Biochemist: The site on UPF0225 protein F9K25_04390, from Pseudomonadota, mixes aromatic and aliphatic side chains with polar loops. How can a minibinder cover the greasy parts without stranding polar groups away from water?

The target is: MNAGSACPCDLGKAYAACCGPYLDHAQRPATAEALMRSRYSGYVLARKDYLLRTWHESTRPGALDLNDAGTVRWLGLKILRTEAGGPDDARGVVEFVARYKVGGKAHRLHETSRFVREGGQWFYLDGA

The starting binder is: RSRREIRDAALEEFMERLRELGASEEAVKAFYILFDFGAGYSSVEKMEEFFERFVYEHLILSLQ

Predicted structure:
């Protein structure tokens, strides 16, 4: 992803000023929302290692095969609400809609995701 | 069984059920990616709800 490209997570920022530091430069998201946005960008860009290392170990899948990830074309992300998930919180909830296309047909994924902060780092836990 | 083991077994079962319903390999791969995106649903009931919605949206409505 070029540094000047729009970030996939749809905040209206360049990638380098949004999710790039997390995906490319080992910076840690300070909030659950920032982690959620960066993980969405990780799926768009097929960043398997980033997704696995930000996954809570209790729920991390045994394998993550992102070969042929282009089968799902991500079209955008909208955060609908958050509960907690601030820099000093231990838990966070993010409700969102991700739009995607498969076989030329557009679809929506409406999810509510839970996050936990351990050792000063946010992790994705599961879908509620 | 661990949450990972429950999730992994459910995923394999759902993919097989999709093939039995006549889903293309493209649709099965899409399911894998989307289930992974929402991976670790808090319960088997939520996993089943996602599966049923996927079937409706991708196998039934996609014909329209």
């Amino acid at each position: 992803m070029n540094a000047g490209s729009a970030c996939p997570c749809d905040l209206g920022k360049a990638y380098a000023a949004c999710c790039g530091p997390y995906l490319d430069h080992a910076q840690r998201p300070a909030t659950a929302e920032a982690l959620m946005r960066s993980r969405y960008s990780g799926y768009v860009l097929a960043r398997k290692d980033y997704l696995l290392r930000t996954w809570h170990e209790s729920t991390r899948p045994g394998a993550l095969d992102l070969n042929d990830a282009g089968t799902v074309r991500w079209l955008g992300l909208k955060i609908l609400r958050t509960e907690a998930g601030g820099p000093d919180d231990a838990r966070g909830v993010v409700e969102f809609v991700a739009r995607y296309k498969v076989g030329g047909k557009a679809h929506r994924l409406h999810e509510t995701s839970r996050f936990v902060r351990e050792g000063g780092q946010w992790f994705y836990l599961d879908g509620a | 069984r661990s949450r990972r083991e429950i999730r992994d077994a459910a995923l394999e079962e759902f993919m097989e059920r999709l093939r039995e319903l006549g889903a293309s390999e493209e649709a099965v791969k899409a399911f894998y990616i989307l289930f992974d995106f929402g991976a670790g649903y808090s319960s088997v009931e939520k996993m089943e709800e996602f599966f049923e919605r996927f079937v409706y949206e991708h196998l039934i409505l996609s014909l329209q």

Structural biologist: We can follow that through edits to the binder. Every structure and effect here is computed, with outcomes resting on a model's rating of the interface rather than on measurement.

Biochemist: What does p.Glu26Arg/p.Tyr32Arg do?

Structural biologist: In the binder's second helix, Glu26 grazes target Thr71 and Gly103, while Tyr32 lies against target Asp65 and hydrogen-bonds to its backbone. The variant scores level with the start, which stays. Arg26 only brushes Thr71, and Arg32 hardly reaches Asp65 despite their opposite charges.

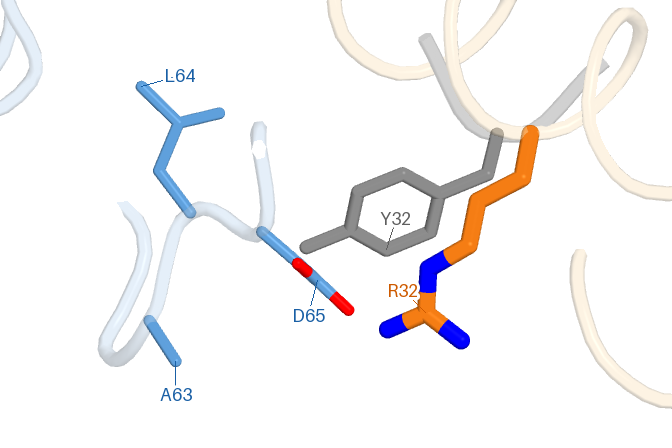
Position 32 with p.Tyr32Arg near target Leu64 and Asp65, the old side chain gray, the new orange and the target blue. Dashes in these pictures mark polar contacts in a single prediction; some don't hold up in repeat predictions, and the text doesn't count them.

Biochemist: And p.Phe37Trp, in the same helix?

Structural biologist: Phe37 fills a pocket of target Met36, Tyr40, Tyr43, Trp74, Phe96, Ala98 and Leu109. Predicted affinity holds steady. Tryptophan meets the same lining except Ala98, so the pocket seems to accept a larger ring without rewarding it.

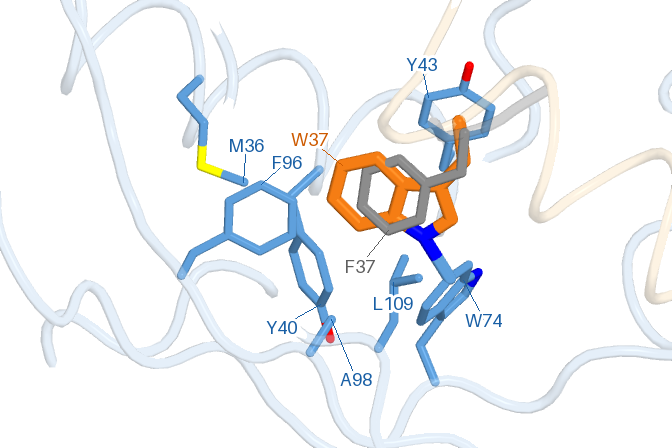
p.Phe37Trp among target Tyr43, Trp74 and Phe96.

Biochemist: What about p.Phe37Asn/p.Lys46Val?

Structural biologist: This changes the pocket residue and a third-helix lysine that skims target Ala128. Predicted affinity decreases sharply. Asn37 retains only target Tyr43, and Val46 stays marginal. Leaving the hydrophobic pocket largely empty is the likely cost, though the edits are not separated.

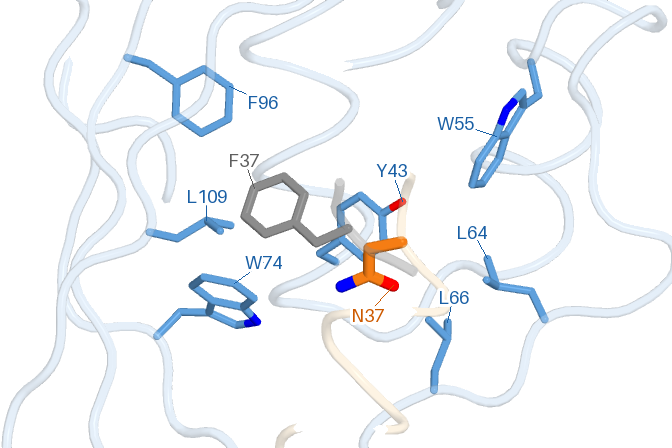
p.Phe37Asn near target Tyr43, Trp74 and Leu109.

Biochemist: And p.Phe37Leu?

Structural biologist: The pocket's aromatic ring gives way to a branched hydrocarbon. The variant scores on a par with the start. Leucine still reaches target Tyr43, Trp74 and Leu109, suggesting that nonpolar bulk matters more than aromaticity.

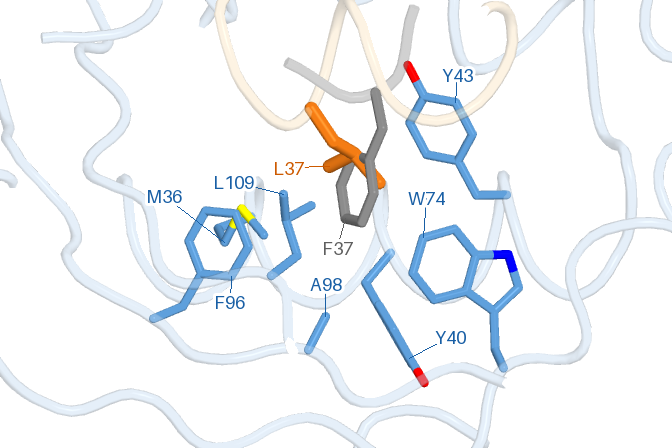
p.Phe37Leu among target Tyr43, Trp74 and Leu109.

Biochemist: How does p.Gly40Ile/p.Tyr41Glu fare in the binder's loop?

Structural biologist: Gly40 is barely in contact, while Tyr41 hydrogen-bonds to target Glu111 and rests on Gly127. Predicted binding is essentially unchanged. Both replacements merely skim the target, so the tyrosine's hydrogen bond looks dispensable.

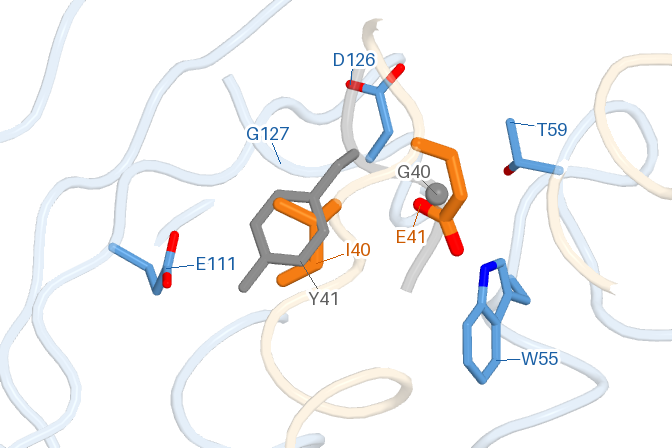
p.Gly40Ile/p.Tyr41Glu near target Trp55, Glu111 and Gly127.

Biochemist: What of p.Glu57Leu?

Structural biologist: Binder Glu57, in the third helix, grazes target His107 and Arg108. Predicted affinity hardly moves. Leucine just brushes His107, probably too peripheral to bury much surface.

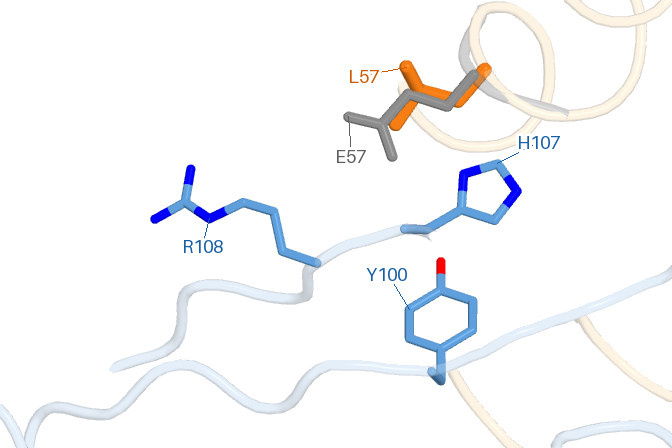
p.Glu57Leu near target His107 and Arg108.

Biochemist: And p.Lys29Tyr?

Structural biologist: From the second helix, Lys29 forms a salt bridge with target Asp65 and hydrogen-bonds to the backbone of Asp65 and Asn67. The variant scores about even, so the start remains the best design so far. Tyrosine bonds to the backbone of target Asp65 and Ala69, perhaps compensating for the lost charge pair.

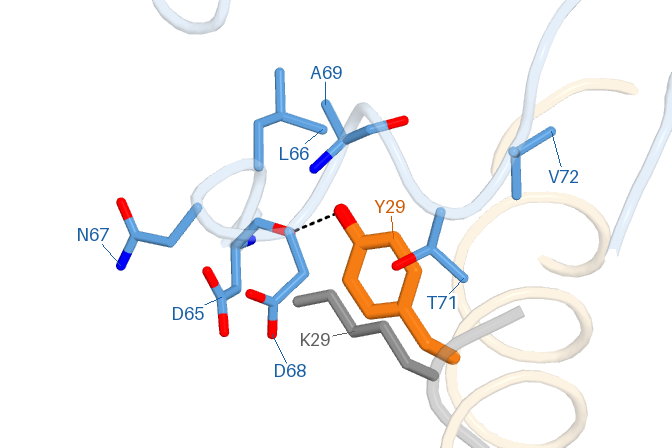
p.Lys29Tyr beside target Asp65, Asn67 and Ala69.

Biochemist: What does p.Glu26Arg do alone?

Structural biologist: It reverses the charge that grazes target Thr71 and Gly103. Predicted affinity increases, making this the best design so far. Arg26 scarcely touches Thr71, so direct contacts don't explain it. Longer-range attraction to target Asp65 and Asp68 is one possibility. In the earlier pair, p.Tyr32Arg apparently cancelled the gain.

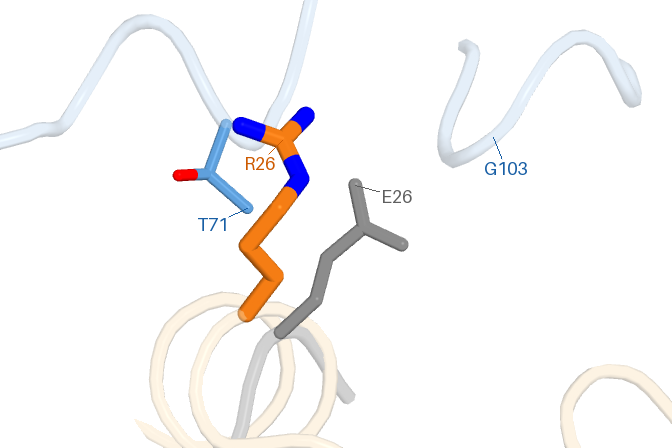
p.Glu26Arg near target Thr71 and Gly103.

Biochemist: With Arg26 carried forward, what about p.Ser42Arg?

Structural biologist: Ser42, in the binder's loop, lightly touches target Gly127 and Ala128. The edit is predicted to diminish binding. Arginine presses more closely on both, but without a salt bridge, so its bulk and charge may be poorly accommodated.

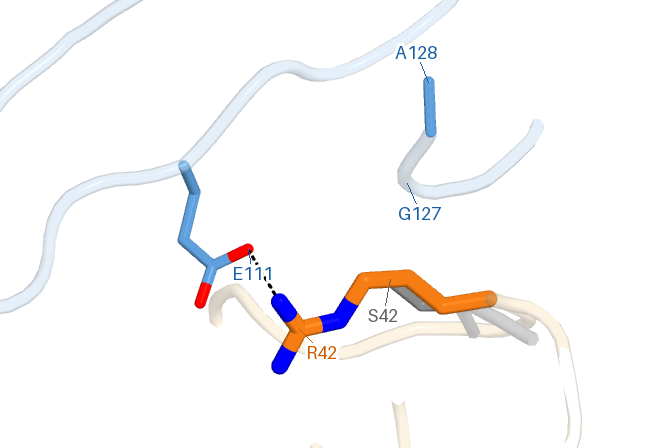
p.Ser42Arg beside target Gly127 and Ala128.

Biochemist: And p.Leu61Trp?

Structural biologist: Near the binder's end, the backbone of Leu61 hydrogen-bonds to target Lys105. The variant scores below the best design so far. Tryptophan leans on Lys105 but the bond disappears, seemingly a poor exchange.

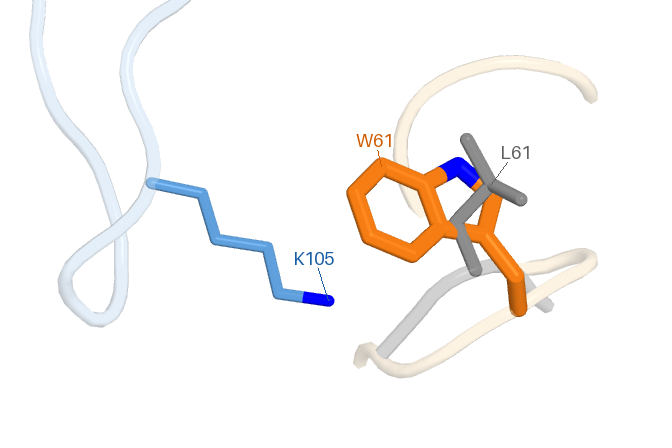
p.Leu61Trp beside target Lys105.

Biochemist: How about p.Leu34Tyr?

Structural biologist: Leu34, in the second helix, nestles against target Val72, Trp74, Tyr100 and Leu109. Predicted affinity decreases steeply. Tyrosine trades Leu109 for Val102 and keeps the rest. I infer that this hydrophobic patch is particular about shape, and may dislike a hydroxyl.

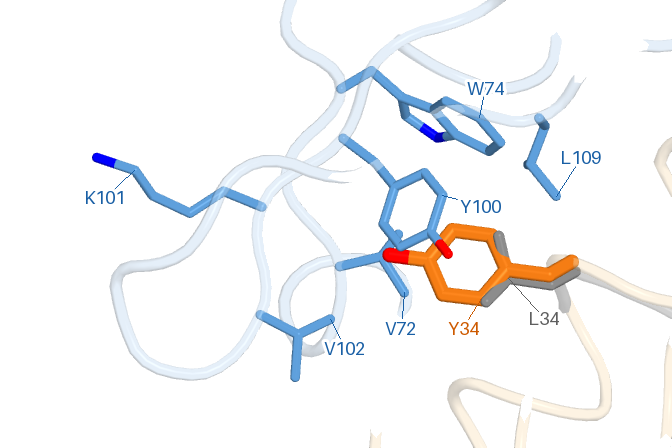
p.Leu34Tyr among target Val72, Trp74 and Tyr100.

Biochemist: What happens with p.Lys29Thr/p.Phe37Lys?

Structural biologist: These replace the partner of target Asp65 and the pocket's phenylalanine. Together they are predicted to diminish binding greatly. Thr29 touches only target Thr71, while Lys37 reaches Tyr43, Trp74 and Leu109. Leucine managed with those same neighbours, so burying a charge is suspect, although the lost bonds at position 29 may contribute.

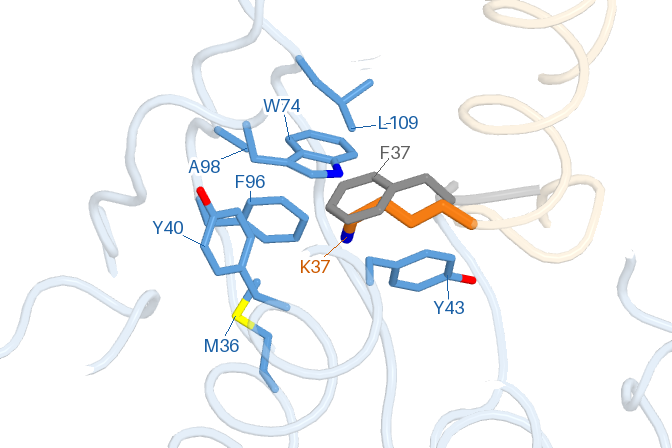
p.Phe37Lys among target Tyr43, Trp74 and Leu109.

Biochemist: And p.Ala30Ile/p.Leu34Thr?

Structural biologist: Ala30 sits against target Val102, one helical turn from Leu34 on its hydrophobic patch. The variant scores far below the best design so far. Ile30 adds target Thr71 and Val72, but Thr34 loses Val72 and Trp74. A short, polar residue probably underfills the patch, though crowding by isoleucine could also matter.

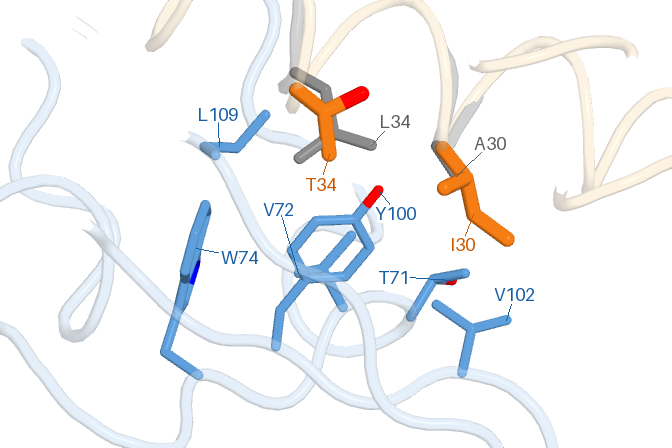
p.Ala30Ile/p.Leu34Thr near target Val72, Trp74 and Val102.

Biochemist: In the first helix, what does p.Arg3Leu/p.Arg4Lys do?

Structural biologist: Arg3 forms a salt bridge with target Asp126, though close to the like-charged Arg114, and Arg4 hydrogen-bonds to the backbone of target Glu57 and Arg60. Predicted affinity decreases. Leu3 has no stable contact and Lys4 simply rests on target Thr59. Either loss of polar bonding could be responsible.

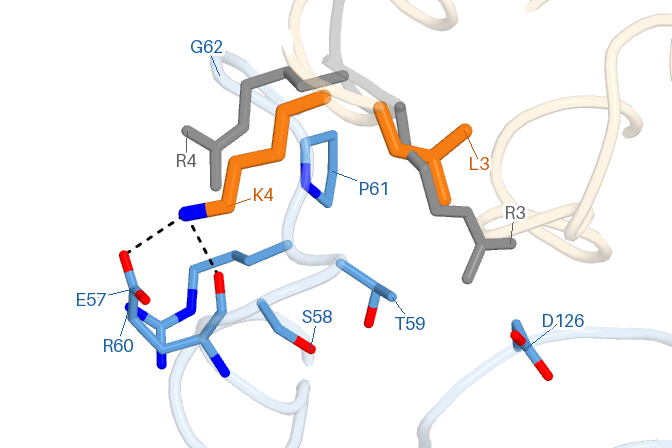
p.Arg3Leu/p.Arg4Lys near target Glu57, Arg60 and Asp126.

Biochemist: And p.Asp36His/p.Gly40Pro?

Structural biologist: Asp36, in the second helix, hydrogen-bonds to target Tyr43 and touches Leu64, while Gly40 has no lasting contact. The pair is predicted to boost binding and becomes the best design so far. His36 keeps a backbone bond to Tyr43 and lies against target Pro61 and Leu64, and Pro40 stays clear of the target. Histidine may suit those nonpolar neighbours better than a carboxylate, or proline may stiffen the loop. Neither edit can be credited alone.

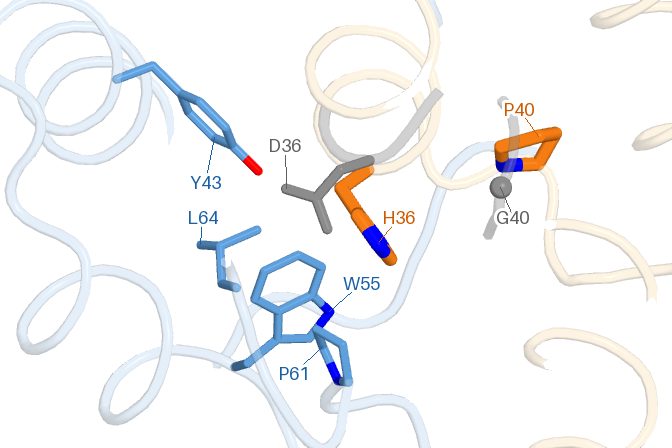
p.Asp36His/p.Gly40Pro near target Tyr43, Pro61 and Leu64.

Biochemist: Keeping both, what about p.Tyr41Phe?

Structural biologist: Binder Tyr41 now rests on target Trp55. Predicted affinity stays much the same. Phenylalanine lies against target Asp126 instead, again suggesting that the hydroxyl contributes little.

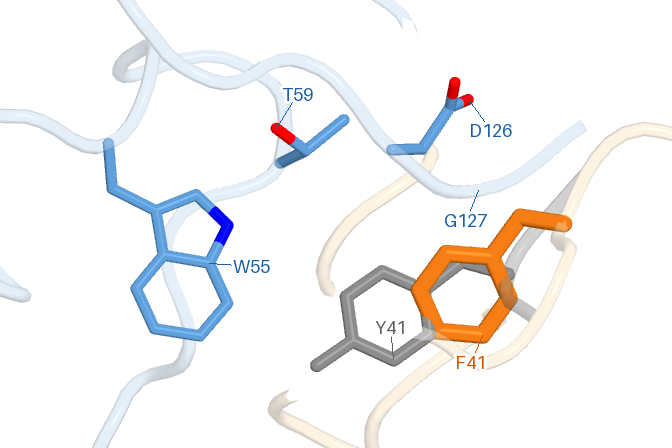
p.Tyr41Phe near target Trp55 and Asp126.

Biochemist: And p.Phe37Tyr/p.Ala39Phe?

Structural biologist: Phe37 occupies the pocket, while Ala39 in the loop touches target Tyr124 and Asp126 and bonds backbone to backbone with Gly127. This variant scores below the best design so far. Tyr37 preserves the pocket contacts, and Phe39 keeps the backbone bond but swaps target Tyr124 for Thr59. A buried hydroxyl or an oversized loop residue could be the cause.

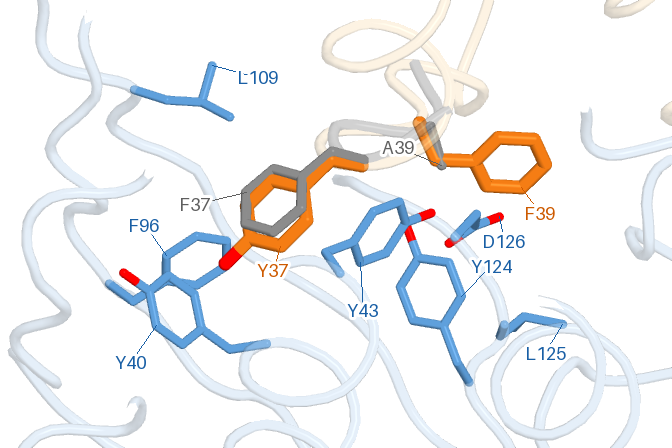
p.Phe37Tyr/p.Ala39Phe near target Tyr43, Phe96 and Tyr124.

Biochemist: What does p.Glu57Asp do?

Structural biologist: Binder Glu57 only skims target Tyr100 and His107. Predicted binding is about the same, so the edit is not kept. Aspartate barely reaches His107, consistent with a position on the margin.

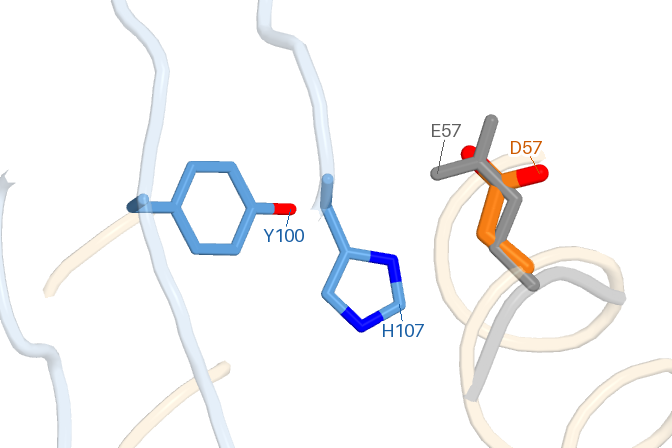
p.Glu57Asp near target Tyr100 and His107.

Biochemist: Which design is best overall?

Structural biologist: The one carrying p.Glu26Arg/p.Asp36His/p.Gly40Pro. It scores far above the start, and its interface is predicted with confidence.

Its sequence is: RSRREIRDAALEEFMERLRELGASERAVKAFYILFHFGAPYSSVEKMEEFFERFVYEHLILSLQ

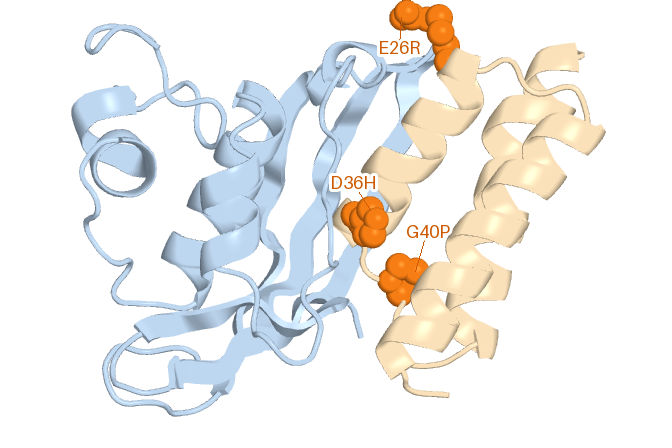
The final complex, with the target pale blue, the binder pale orange and side chains changed from the start as orange spheres.

Biochemist: So what does this target want from a binder?

Structural biologist: The predictions favor a hydrophobic core on the binder's second helix. That means leucine at 34, against target Val72, Trp74 and Tyr100, and a sizeable nonpolar residue at 37, where phenylalanine, tryptophan and leucine fare alike.

Around that core, they favor arginine at 26, and histidine at 36 together with proline at 40. Binder Lys29 and Tyr32 hydrogen-bond to the target loop at Asp65, with tyrosine also acceptable at 29. Binder Ile33 covers target Ala69 and Val72, and His58 bonds to target Tyr100 and His107, though neither is varied. Binder positions 41 and 57 appear tolerant.

The predictions argue against tyrosine at 34, arginine at 42 and tryptophan at 61. Less certainly, because the edits come in pairs, they disfavor polar or charged residues at 37, threonine at 34 with isoleucine at 30, a bulky ring at 39, and replacing both Arg3 and Arg4.